# Mutating a minibinder against Ribonuclease 3

A tyrosine, with its broad ring and polar tip, sits between two leucines near the end of a helix in bacterial Ribonuclease 3. This enzyme, which cuts double-stranded RNA, is the target for a 64-residue minibinder built from two helices. Every structure and outcome here comes from computation, and none has been measured.

Target sequence: MKGLEENLGYTFKDLSFLEKALTHPSALPPGQGVDFERLEFLGDRVLGLIVATWLFKEFPREKEGDLARRFAGLVRKETLVEVAQSIHLDQAMIMKREKSSSQQKRMDTLLSDGCEALIGALYLEGGLAAAQSFIYRHWDHYFKGNHEPPRDPKSILQEWVQGHRKTHPKYVVIESSGPAHAPQFIVEVRVEGLDPTRGEGSSKRRAEQEAAQRMLNVIVAHD

Starting binder: SKEQRRRLRKAFKRKLKKLIKSHKEVSRVIKKGDPGSEEEIEKILEEVEKSWKEYQKDREEILQ

Folding the sequences together gives this model.
Amino acid sequence: MKGLEENLGYTFKDLSFLEKALTHPSALPPGQGVDFERLEFLGDRVLGLIVATWLFKEFPREKEGDLARRFAGLVRKETLVEVAQSIHLDQAMIMKREKSSSQQKRMDTLLSDGCEALIGALYLEGGLAAAQSFIYRHWDHYFKGNHEPPRDPKSILQEWVQGHRKTHPKYVVIESSGPAHAPQFIVEVRVEGLDPTRGEGSSKRRAEQEAAQRMLNVIVAHD
Amino acid sequence: SKEQRRRLRKAFKRKLKKLIKSHKEVSRVIKKGDPGSEEEIEKILEEVEKSWKEYQKDREEILQ
């Protein structure tokens, strides 16, 4: 409980919503667990509202269709499972556990549902602000694209360029600054027929990865 | 109590309906993309917070 509340960034005054969110219907007699399911449904809508408004503010030049594609990726089951695992929700939930490979897919569904139920519980306890704080903390890296090892955006951009018969991407260091123990680089990536994009980071490689990721974001948004 | 649970479920249903409506309104505003959309979205979020405060008050009264 204490470790989970720390990961949530919220301490519940009334634990009833939290306890309901942590008790999956698989641990209850058939036909029970309606409170969990209601929290899950509420959490789905809270997540949707917060992510949609965040995307609108973060990408003010993107059209609705492009925002909808980003939205789908941010709220999909795989993302929810990753967040659930990062907060150790699998250790905190009361649920029926099985070891078969078919039950591993059920575990992902349980974790995804549980993450949404937690968001619902946060919302009911602390309002939109509590839910928003949790979502901003744990979804931030999906917006910035700098969290995922081993999806290398430079490699993905190279593959896209080859598939479209363009010349290889060119990376140019625009700025190198900061003290030796905390350097800052700005890199621009250039691809034939595309507006250049820039990335920054504590190394040339990180700045290049950010620049490539930003270009990929533009490419996906227009596709 | 049984009556308390019934009233709490009704309060929850009202809150859920408001949230669903607010999400649809935000989606509509984003789809239009007109100038002033950010202010309209902030107003919708303020209404969601007002609705949450009303829900909390209802919940406290029911649980007394």

A script picks the mutations, which are always in the binder. Each mutant is made from the incumbent, the best design so far, and compared with it. The starting design is the first incumbent, and it has no reliably predicted position on the target.

## I30L and I41F

Q: What happens with I30L in the binder's first helix and I41F in its second?

A: The pair is disfavored by the calculation. Both positions stay hydrophobic while changing shape, but neither design docks convincingly, so there are no contacts to explain the result.

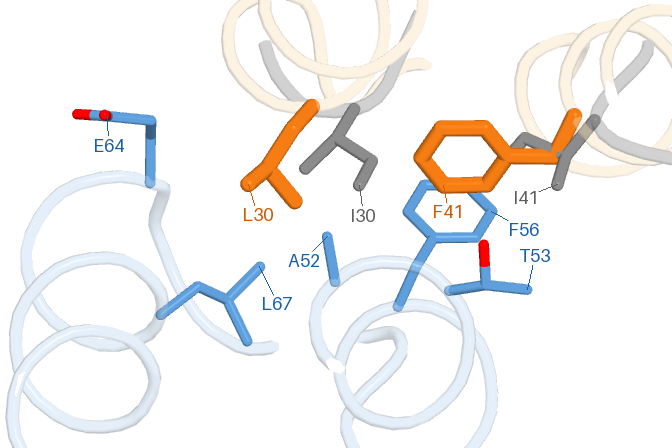
I30L and I41F near target A52, T53, F56, E64 and L67, with old side chains in gray, new ones in orange and target residues in blue. These views use one predicted model apiece and draw its polar contacts as dashes; the text follows the consensus of the predictions, so the two can differ.

## L19E and Q56K

Q: How do two new charges fare, L19E in the first helix and Q56K in the second?

A: They are probably disfavored. A leucine turns acidic and a neutral amide turns basic, but the binder's placement remains uncertain and neither change can be singled out.

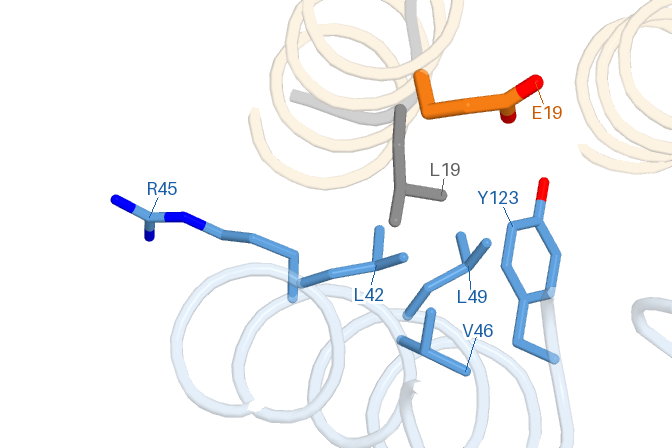
L19E with target L42, R45, V46, L49 and Y123.

## K24I

Q: What about K24I, which swaps a charge for a branched hydrocarbon in the first helix?

A: The calculation disfavors it. With no dependable binding mode before or after, the cause is unclear.

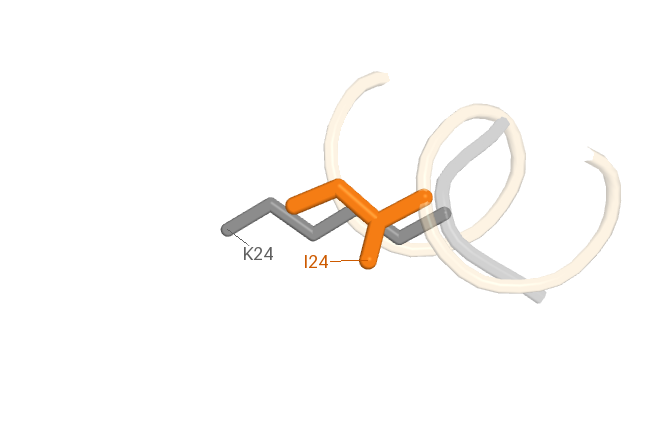
K24I, with no target residue close enough to draw.

## R59H

Q: Does R59H, near the end of the second helix, change the picture?

A: This mutant is disfavored, and the starting design stays the incumbent. Histidine is shorter than arginine and mostly uncharged, but neither version settles on the target well enough to show an interaction being lost.

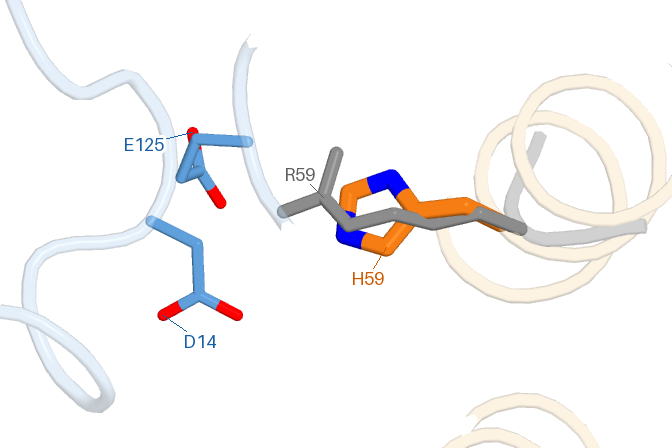
R59H with target D14 and E125, the old binder laid onto the new pose.

## K13D and Y55W

Q: What comes of K13D in the first helix together with Y55W in the second?

A: The calculation favors the pair, which becomes the incumbent. The binder now has a credible position on the target. Its D13 forms a salt bridge with target R38, which the old lysine might have repelled. Its W55 rests against target F17 and L124 and hydrogen bonds to the L124 backbone, a natural role for a large ring system with an NH donor. Both changes make chemical sense, but they arrive together and the credit cannot be divided.

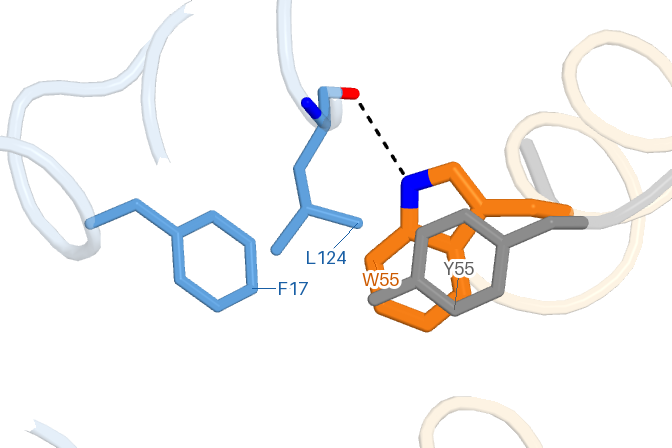
Y55W with target F17 and L124.

## S37V and L45Q

Q: How does the second helix take S37V and L45Q?

A: The mutant is strongly disfavored. In the incumbent, S37 lies against target F56, and L45 nestles against target L49 and L128. After the changes, the binder can no longer be placed reliably. A polar glutamine among leucines is a plausible cause, though valine, bulkier than serine and a modest helix former, could also contribute.

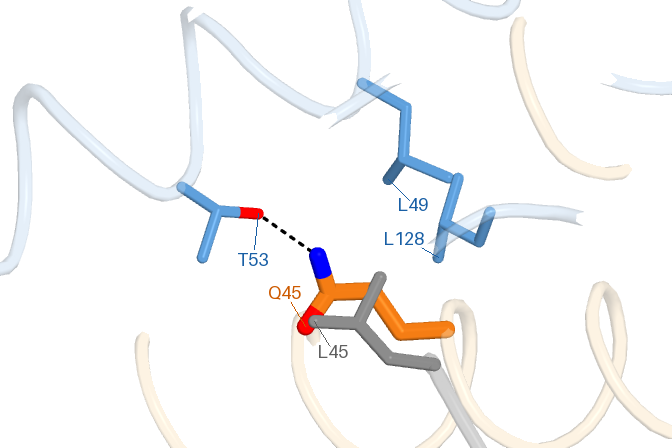
L45Q with target L49, T53 and L128.

## K31H

Q: What does K31H do at the end of the first helix?

A: It is disfavored by the calculation. The binder's K31 lies alongside target E64, and with histidine the docking becomes uncertain. No salt bridge is modelled here, but a long, positive side chain may still suit an acidic neighbor better than a short ring does.

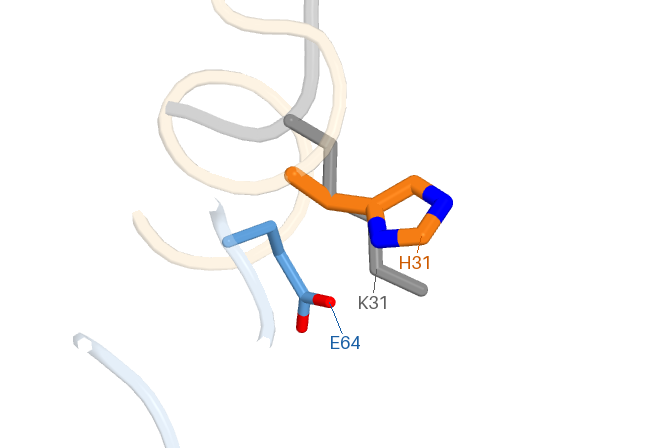
K31H with target E64.

## L16F and W52F

Q: What if each helix gets a phenylalanine, through L16F and W52F?

A: The calculation disfavors this by a wide margin, and the defined binding mode disappears. Beforehand, L16 contacts target F41 and L42. The binder's W52 spreads over the target stretch from Y123 to G127 and hydrogen bonds to the backbone of Y123 and L124. Phenylalanine is smaller than tryptophan and has no side-chain donor, which may explain the loss, although the added bulk at position 16 could matter too.

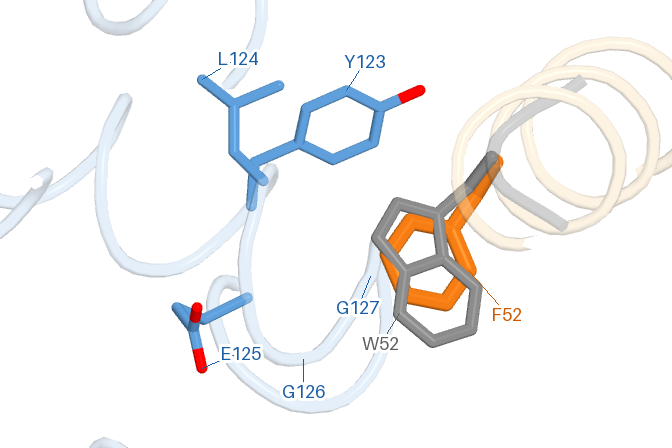
W52F with target Y123, L124, E125, G126 and G127.

## E42L and R59I

Q: What follows when E42L and R59I replace two charges in the second helix?

A: The result is heavily disfavored, with no trustworthy placement. The binder's E42 only grazes target K57 in the incumbent. R59 does much more, leaning on target D14 and F17 and forming salt bridges with target D14 and E125. Isoleucine cannot pair with those acids, so R59I is the likelier cause, though this mutant does not isolate it.

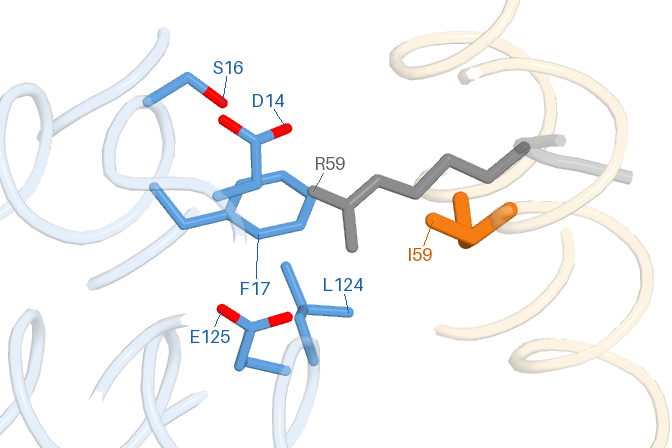
R59I with target D14, S16, F17, L124 and E125.

## E49M

Q: How is E49M, in the middle of the second helix, received?

A: It is sharply disfavored, and the binder loses its clear position. The original glutamate merely brushes target G127, L128 and A129. Such light contact does not explain so large an effect.

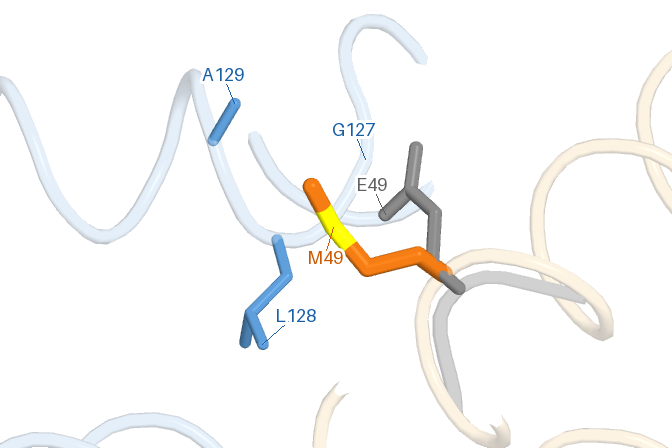
E49M with target G127, L128 and A129.

## K15L and I20V

Q: What is the effect of K15L and I20V, both in the first helix?

A: The pair is strongly favored by the calculation and takes over as the incumbent. The old K15 touches and hydrogen bonds to target Y123, while L15 keeps only the nonpolar contact. The old I20 reaches target F41 and R45, and the smaller V20 reaches just R45. Elsewhere, binder L45, V48 and W52 lose touch with target L128, Y123 and E125, respectively.

The predicted gain thus comes with a loss of contacts, which leaves it largely unexplained. Leucine may suit the tyrosine ring better than a charged lysine does, or valine may let the helix sit more comfortably.

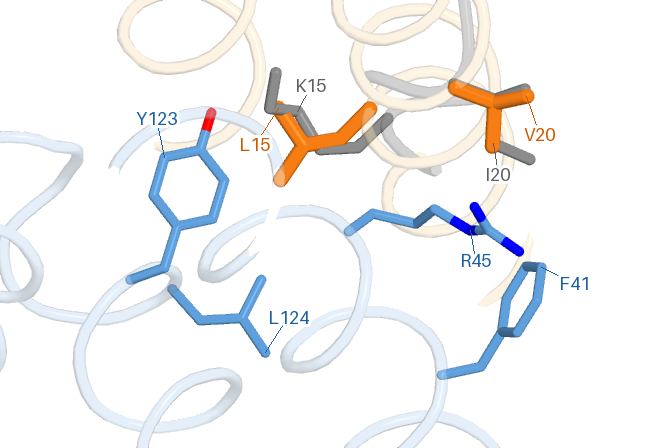
I20V and K15L with target F41, R45, Y123 and L124.

## R59V

Q: How does R59V fare on its own in the second helix?

A: The calculation strongly disfavors it. R59 bridges target D14 and E125 and lies against target F17, whereas the valine mutant has no dependable placement. This single change shows that the position matters. Histidine, isoleucine and valine all lack arginine's reach and firm positive charge, which these acids appear to need.

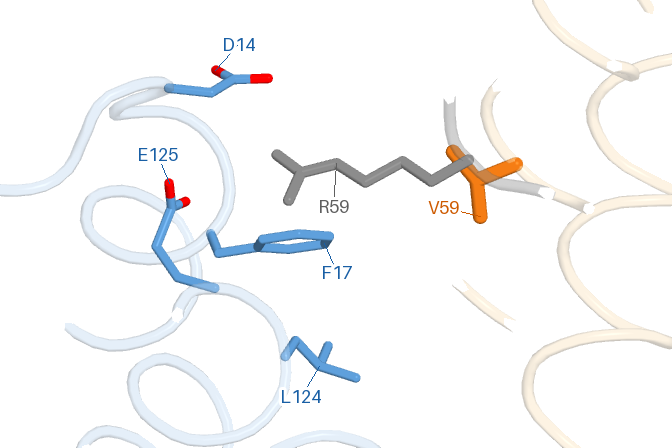
R59V with target D14, F17, L124 and E125.

## L15K and L19Y

Q: What happens when two leucines in the first helix change, through L15K and L19Y?

A: This mutant is disfavored by a large margin, and its docking is uncertain. L15 had rested on target Y123, and L19 had fitted against target L42, R45 and V46. An earlier incumbent docked with lysine at 15, so crowding by the tyrosine at 19 is a reasonable suspect. Undoing K15L may add to the cost.

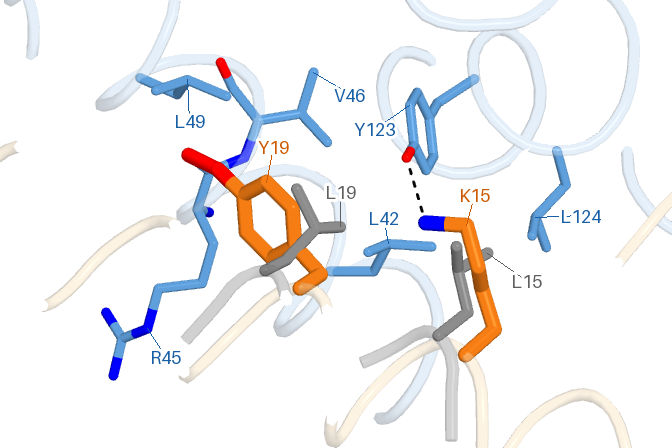
L19Y and L15K with target L42, R45, V46, L49, Y123 and L124.

## R9K and L15P

Q: Where do R9K and L15P leave the first helix?

A: They are strongly disfavored, although the binder still docks. R9 lies against target R38 despite their like charges, and K9 hardly reaches it. Likewise, P15 keeps only a trace of the leucine's contact with target Y123, while binder V48 regains contact with that ring. Proline lacks a backbone NH and tends to disrupt helices, so it may be the costlier change.

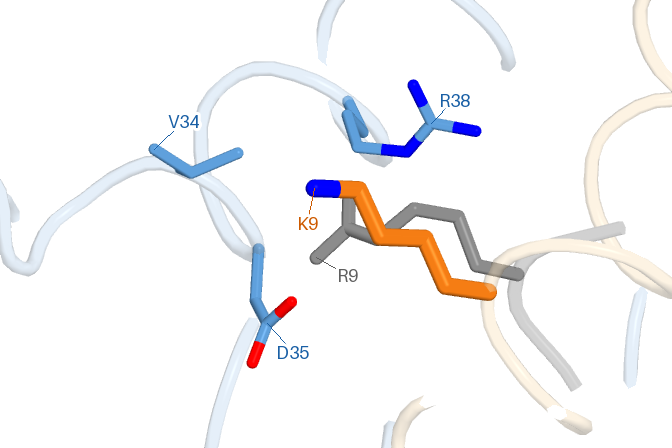
R9K with target V34, D35 and R38.

## L16Y and I30L

Q: How do L16Y and I30L perform together in the first helix?

A: The calculation disfavors them. Y16 keeps the leucine's contacts with target F41 and L42 and adds target R45. L30 meets target A52 and F56, just as isoleucine did. However, binder E42 loses a salt bridge that it makes with target K57 in the incumbent, and binder L45 parts from target T53. The larger ring may nudge the second helix away, but the two mutations are not separated.

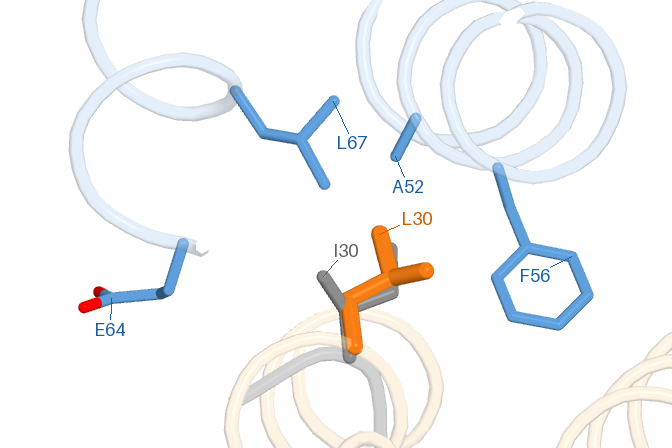
I30L with target A52, F56, E64 and L67.

## H23N

Q: What does H23N do in the middle of the first helix?

A: It is favored by the calculation and becomes the incumbent. Histidine sat against target G48. Asparagine instead hydrogen bonds to the backbone of target R45 and touches target L49. Its compact amide seems to fit this close approach between helices better than a ring. The salt bridge between binder E42 and target K57 is lost here too, so that pairing appears dispensable.

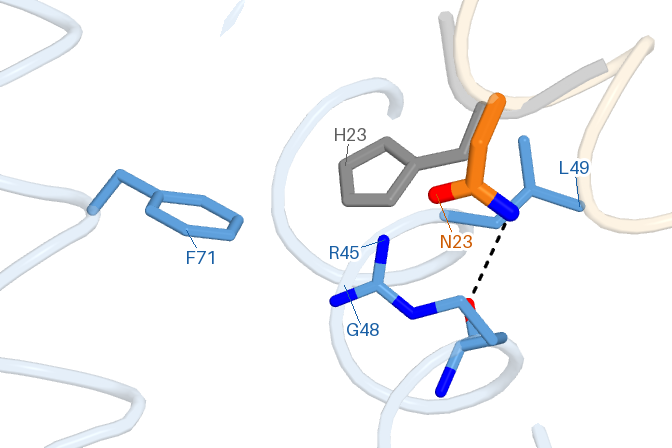
H23N with target R45, G48, L49 and F71.

## The overall best design

The best design carries K13D, K15L, I20V, H23N and Y55W. The calculation strongly favors it over the start and predicts its interface with confidence.

Final binder: SKEQRRRLRKAFDRLLKKLVKSNKEVSRVIKKGDPGSEEEIEKILEEVEKSWKEWQKDREEILQ

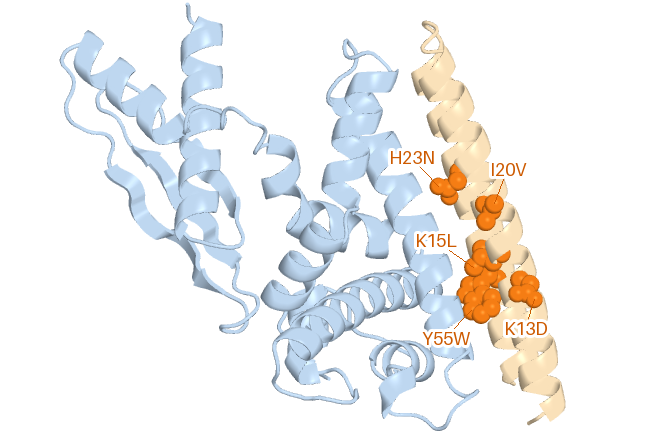
The final complex, with the target in pale blue, the binder in pale orange and side chains that differ from the start as orange spheres.

## What this target wants

The predictions favor a hydrophobic face along both binder helices. In the first, F12, L16, L19 and V20 cover the target helix from R38 to V46, while L15 rests on target Y123. Further along, binder V26, I30, I41, L45 and V48 form a nonpolar surface against target L49, A52, T53, F56 and L128. Tryptophans at 52 and 55 offer both broad rings and hydrogen bonds to the target backbone around Y123 and L124.

The favored polar residues have specific partners: an acid at 13 for target R38, a small amide at 23 for the backbone of target R45, and arginine at 59 for target D14 and E125. Binder R9 pairs with target D35, and K31 lies beside target E64.

The predictions argue against shorter, uncharged side chains at 59, histidine at 31 and, for unclear reasons, methionine at 49. With less certainty, because the mutations came in pairs, they also discourage aromatic rings at 16 and 19, proline at 15, a polar residue at 45 and a smaller ring at 52.